# Changing a nanobody against a Thermotoga ArsR regulator

A lysine on one of the target's helices stands out at this site, because both CDR1 and CDR2 of the starting nanobody pack against it and hydrogen-bond to it. The target is an ArsR family transcriptional regulator from Thermotoga, or possibly one domain of it.

Target sequence: MMNPTRLRILLLLSKKDMCVGKIAEILRMDQSAVSAQLKVLRHLNLVKAKRHGRYMRYKLNNKHVRNILREGFKYVLKTSQ

Starting nanobody: EVQLQASGGGLVQAGGSLRLSCAASGSSFVVLIWAWYRQSPGKERELVAKSLNEVTYYADSVKGRFTISNDAAKNTVDLQMNSLKPEDTAVYYCNALIIGGGGSGNPIYNVWGQGTQVTVSS

Modelled complex:
Amino acid sequence: MMNPTRLRILLLLSKKDMCVGKIAEILRMDQSAVSAQLKVLRHLNLVKAKRHGRYMRYKLNNKHVRNILREGFKYVLKTSQ
Amino acid sequence: EVQLQASGGGLVQAGGSLRLSCAASGSSFVVLIWAWYRQSPGKERELVAKSLNEVTYYADSVKGRFTISNDAAKNTVDLQMNSLKPEDTAVYYCNALIIGGGGSGNPIYNVWGQGTQVTVSS
Repeated sequence: MMNPTRLRILLLLSKKDMCVGKIAEILRMDQSAVSAQLKVLRHLNLVKAKRHGRYMRYKLNNKHVRNILREGFKYVLKTSQ
Repeated sequence: EVQLQASGGGLVQAGGSLRLSCAASGSSFVVLIWAWYRQSPGKERELVAKSLNEVTYYADSVKGRFTISNDAAKNTVDLQMNSLKPEDTAVYYCNALIIGGGGSGNPIYNVWGQGTQVTVSS
């Protein structure tokens, strides 16, 4: 089940690849809480992690995930005020 | 606190063009949705255009004439207005749906820019 925090993480990653620290900073959450959410998203194949030096940067898993989100964005923009 | 600064308004003859710009400043934030609204005297504020990433939406009255574009690296949004008509005369407002930025306890919120006057003479 997708909760608001996981959706917010996906929205951030649709804009830019990020490490846990940056996501936590933007969402005003503890890094451990963000890491737990990212673990779930990774298990669901919605995000993946890539090594960037000593840090892990997260991104949307593939172009299919991006396309699904894009269709949702079209719906949201069409129906929202 | 995130702040929006709009610019680019002015007076132009019908058939002309104007480009509006809006920049967001602050720390540790992301703009989720950019929007342009306008308000004519005596009328309610109305949506002109929205963007979320590369996806856009336009009011019917401006489709084909106006183009919204954003630059995520600069945290800016533009509205290119072509084939302007007297009916486009209004105060134009940029709006951003923000995630982050330390505004309130709410992680997602709207921020409004100051209006910029666009006047299209016949």

The lysine is target K15. Around it, the target offers hydrophobic surface at F73 and L77, covered mainly by CDR2, and at L12, I26 and L27, reached by CDR3. Numbering runs sequentially along each chain and follows no antibody scheme. All structures and outcomes here are computed, so each verdict comes from a prediction and not an experiment.

## Design 1: N53R/G100S/I108V

N53R/G100S/I108V is predicted to be strongly deleterious relative to the start. Binder N53 in CDR2 originally hydrogen-bonds to target S14 and K15, while in CDR3, G100 grazes target I26 and I108 rests on target R8. The variant cannot be placed reliably. An arginine beside target K15 might be repelled, but no change is isolated.

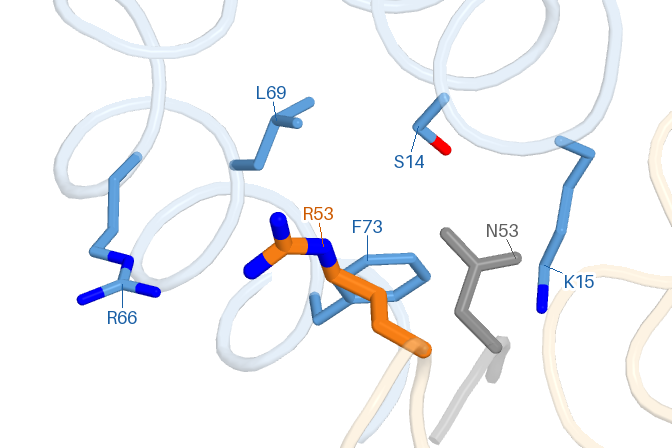
N53R near target S14, K15 and F73, with the old side chain gray, the new one orange and target residues blue. Throughout, dashed lines are the polar contacts of just the one model drawn; the discussion ignores those that don't recur across predictions.

## Design 2: I99M

I99M is predicted to be beneficial and becomes the working design. In CDR3, isoleucine packs against target R8, L12, I26 and L27, and methionine trades I26 for L11. Binder V30 also loses contact with target K15. The longer, unbranched side chain probably adapts better to this largely hydrophobic patch.

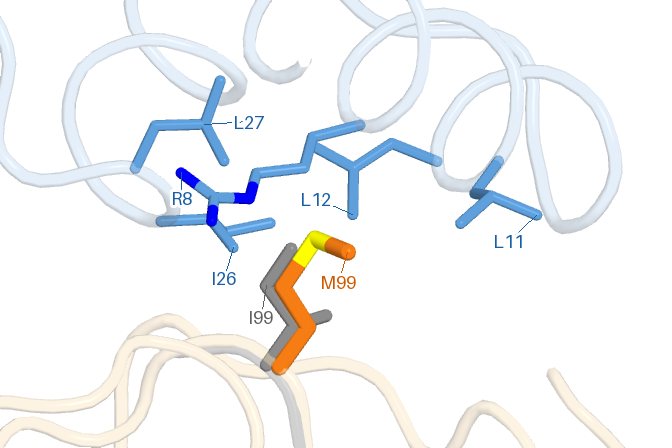
I99M among target R8, L11, L12, I26 and L27.

## Design 3: S28G/L32Y/P107L

The prediction for S28G/L32Y/P107L is deleterious, and the set is dropped. In CDR1, G28 gives up serine's packing on target E25. Binder Y32 loses leucine's backbone hydrogen bond to target K15, instead bonding to the backbone of target L11 and L12 and touching L11 and F73. In CDR3, L107 spreads over target R8, L27 and R28, where proline only brushed R8. The lost K15 bond may outweigh these additions.

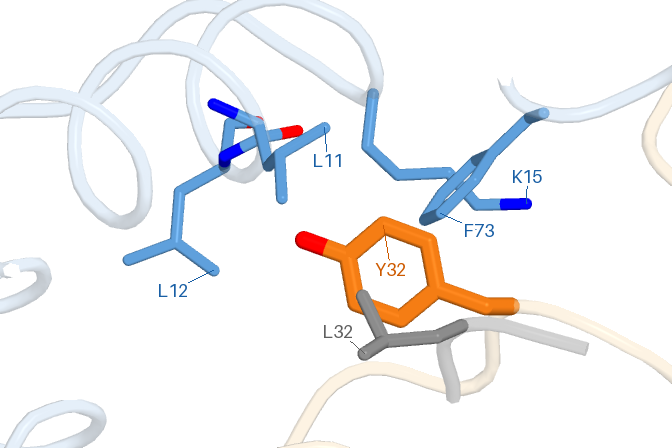
L32Y beside target L11, L12, K15 and F73.

## Design 4: V31F/L52W/G101S

Together, V31F/L52W/G101S is predicted to be highly deleterious. In the working design, the V31 backbone bonds to target K15, L52 lies against target F73 and L77, and G101 skims target R28. No dependable complex emerges after the changes. The large aromatic rings may crowd a surface that already fits closely.

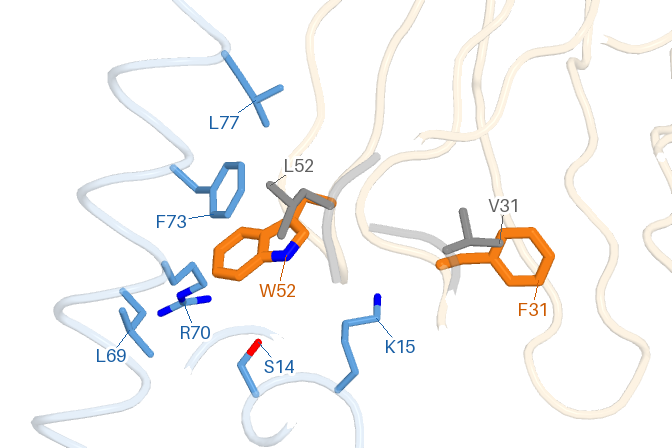
L52W and V31F with target S14, K15, R70, F73 and L77.

## Design 5: L32Y

On its own, L32Y is predicted to be strongly deleterious. Binder L32 bonds through its backbone to target K15, and the tyrosine variant has no trustworthy placement. Tyrosine does find contacts in design 3, where its companions apparently soften the damage. Both results suggest that the ring disturbs how CDR1 meets the lysine.

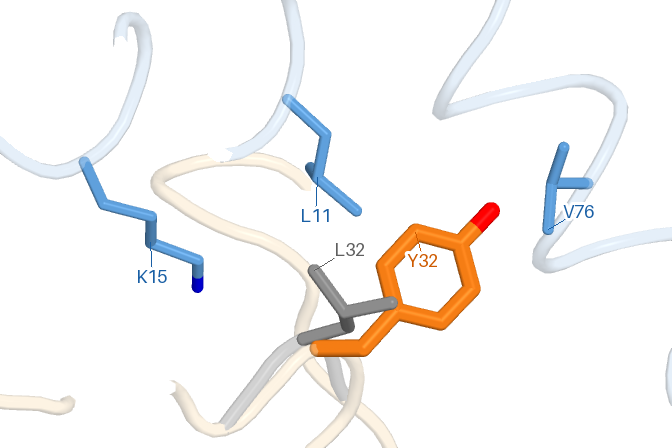
L32Y near target L11, K15 and V76.

## Design 6: L52S

L52S is predicted to be deleterious. Serine still touches target F73 but no longer reaches L77. The binder also loses the V31 backbone bond to target K15, the E54 salt bridge to target R70 and the V55 contact with target F73. Leucine's hydrophobic bulk seems to help seat both CDR1 and CDR2, and it stays.

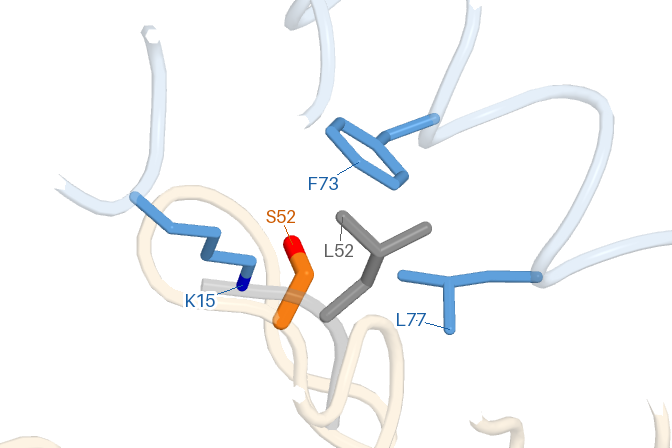
L52S with target K15, F73 and L77.

## Design 7: N106K

N106K comes out neutral in the prediction, leaving the working design unchanged. Neither asparagine nor lysine holds a consistent target contact from this CDR3 position. Binder Y57 gains packing on target L77 and binder P107 on target R8, while the binder's G102 backbone lets go of target R28. These shifts may cancel out.

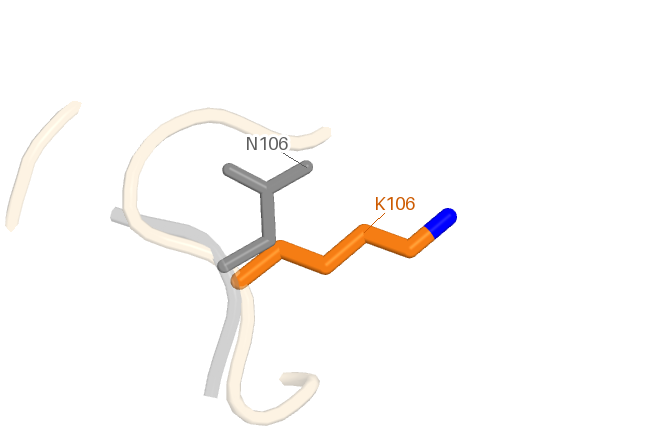
N106K, with no target residue close enough to be drawn.

## Design 8: S28G/N106K/P107L

S28G/N106K/P107L is predicted to be beneficial, and all three changes join I99M in the working design. Binder L107 covers target R8, L27 and R28, well beyond proline's light touch on R8, and the binder's K106 backbone bonds to target R28. Binder G28 only skirts target K22, E25 and I26, where serine packed on E25. The binder also loses the contacts of Y57 with target K78, M99 with target L27 and G102 with target R28.

Leucine lying along the nonpolar stems of the arginines is a plausible source of the gain, though it is never tested alone. This set differs from design 3 only in keeping binder L32 and adding N106K.

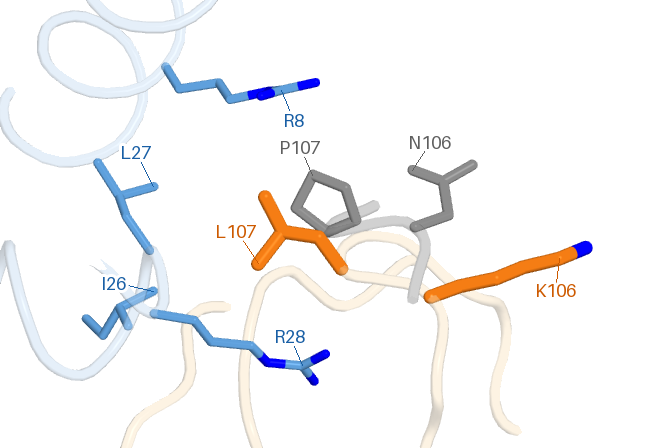
P107L and N106K with target R8, I26, L27 and R28.

## Design 9: V31P/M99L/K106S

A deleterious effect is predicted for V31P/M99L/K106S. Binder P31 preserves the backbone bond to target K15, and binder V30 gains packing there. Compared with methionine, binder L99 keeps target L12 and I26 but exchanges R8 for L27. Binder S106 loses the backbone bond to target R28. A looser CDR3 hold on the arginines could explain the result, although the proline may also contribute.

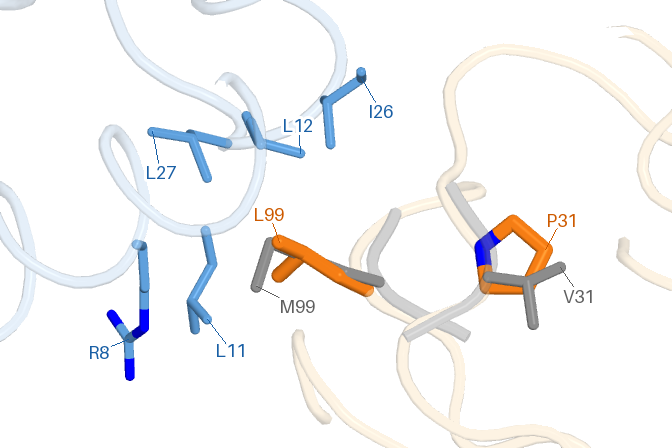
M99L and V31P with target R8, L11, L12, I26 and L27.

## Design 10: Y57L

Y57L is predicted to be beneficial and is carried forward. Tyrosine and leucine both pack from CDR2 against Q81, the last residue of the target chain, so the contacts do not explain the gain. A smaller side chain may simply be easier to fit at this edge.

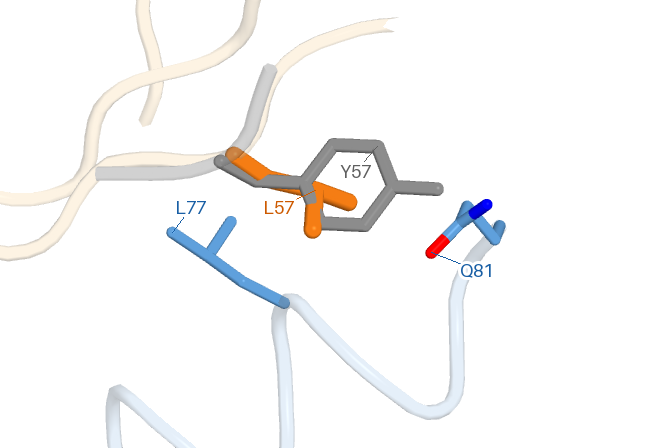
Y57L beside target L77 and Q81.

## Design 11: F29Y/V31P/L57Y

F29Y/V31P/L57Y is predicted to be deleterious. Either ring at binder position 29 only grazes target I26, and binder P31 keeps the backbone bond to target K15, which binder V30 now also touches. The restored binder Y57 adds a hydrogen bond to target Q81, while binder S104 loses its backbone bond to target R28. Undoing Y57L probably accounts for some of the decline, despite the added bond.

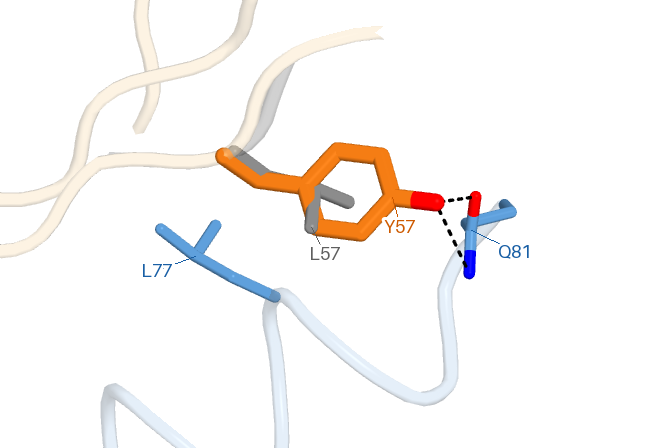
L57Y beside target L77 and Q81.

## Design 12: S104G

The predicted effect of S104G is neutral, so serine stays. The backbone of this CDR3 serine hydrogen-bonds to target R28, whereas glycine makes only glancing contact. That bond appears dispensable, perhaps because binder K106 and L107 also engage the arginine.

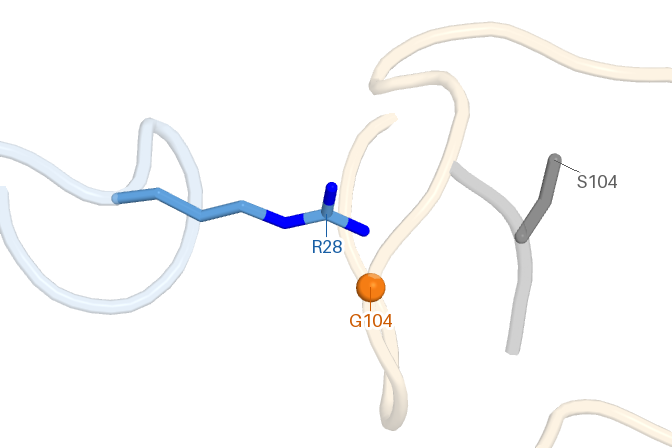
S104G near target R28, with the old binder laid onto the new pose.

## Design 13: G28V

G28V is predicted to be severely deleterious. The CDR1 glycine sits just within reach of target K22, E25 and I26, and with valine no convincing complex forms. Serine is accommodated here in earlier designs, so the trouble may be valine's branched bulk, either crowding the helix or restricting the loop's backbone.

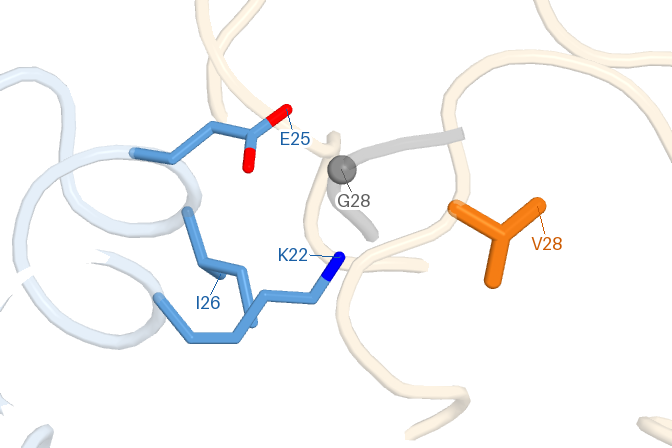
G28V near target K22, E25 and I26, with the variant laid onto the earlier design's pose.

## Design 14: V30H/L32V/N53D

For V30H/L32V/N53D, the prediction is strongly deleterious. In the working design, V30 rests on target L12, the L32 backbone bonds to target K15, and N53 bonds to target S14 and K15 while packing on K15 and F73. The variant's placement is too uncertain to read contacts from. Aspartate might seem a natural partner for the lysine, but it does not rescue this set, and its own effect is unknown.

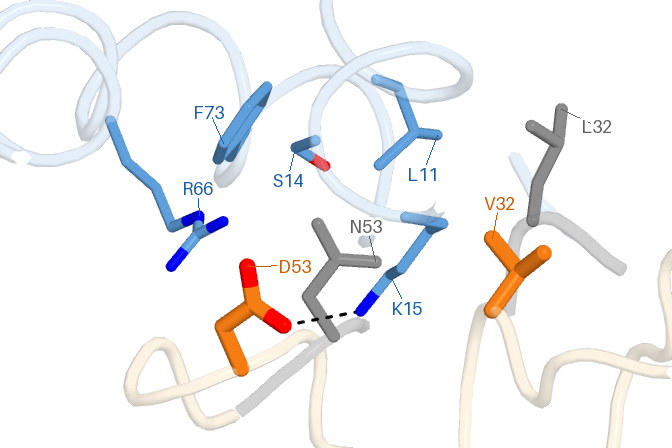
N53D and L32V with target L11, S14, K15, R66 and F73.

## Design 15: L52I

L52I is predicted to be strongly deleterious. Leucine packs against target F73 and L77, whereas isoleucine keeps no lasting contact. Binder V31 loses its bond to target K15, and binder K50 loses both target L77 and its bond to the S80 backbone. Binder I108 newly touches target S80, suggesting that the nanobody has shifted. Since even serine costs less, branching next to the backbone seems more disruptive here than lost bulk.

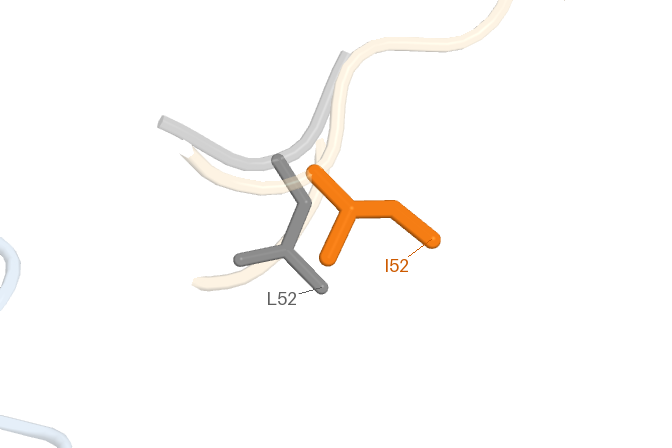
L52I, with the old binder laid onto the new pose and no target residue close enough to be drawn.

## Design 16: I33M

I33M is predicted to be deleterious and is not kept. Both side chains reach from CDR1 to target L77, so the contacts offer no explanation. Isoleucine's stiffer shape may suit this spot, although the same swap helps at binder position 99.

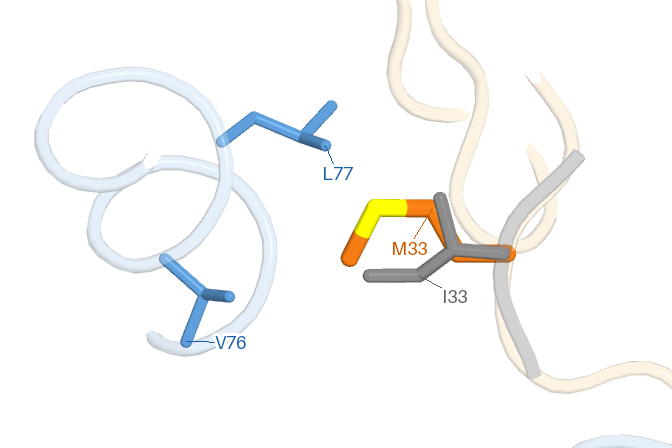
I33M beside target V76 and L77.

## The resulting design and what the target wants

The best design overall is design 10, which carries S28G/Y57L/I99M/N106K/P107L. It is predicted to be far better than the start, with moderate confidence in its modelled interface.

Final nanobody: EVQLQASGGGLVQAGGSLRLSCAASGSGFVVLIWAWYRQSPGKERELVAKSLNEVTLYADSVKGRFTISNDAAKNTVDLQMNSLKPEDTAVYYCNALIMGGGGSGKLIYNVWGQGTQVTVSS

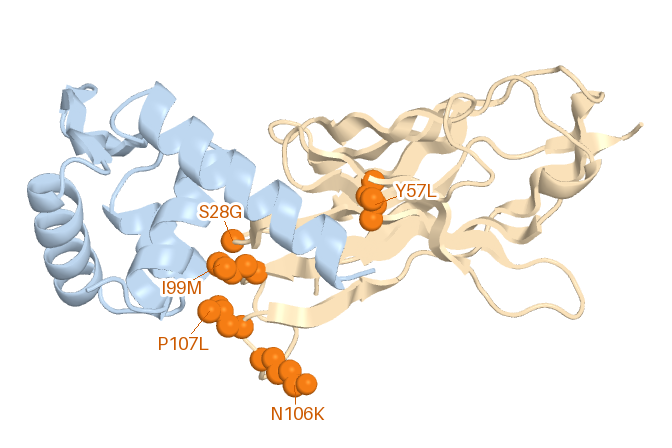
The whole final complex, with the target pale blue, the binder pale orange and the side chains that differ from the start as orange spheres.

The predictions favor a binder that surrounds target K15 with hydrogen bonds, from the CDR1 backbone at V31 and L32 and from the small amide of N53 in CDR2. Over target F73 and L77 they favor aliphatic side chains of particular shapes: leucine at binder 52 and isoleucine at 33, alongside V55. Polar contacts border this patch, from binder K50 to target S80 and binder E54 to target R70, though neither is varied.

In CDR3, the predictions prefer a flexible methionine at 99 against the patch around target L12. They also favor leucine at binder 107 across target R8, L27 and R28, as part of a set with binder G28 and K106. At binder 57, leucine is preferred to tyrosine.

The binder changes they argue against most clearly are valine at 28, tyrosine at 32 and isoleucine at 52, followed by serine at 52 and methionine at 33. Charged residues at 53 and large aromatics at 31 and 52 are also suspect, but appear only in combination with other changes.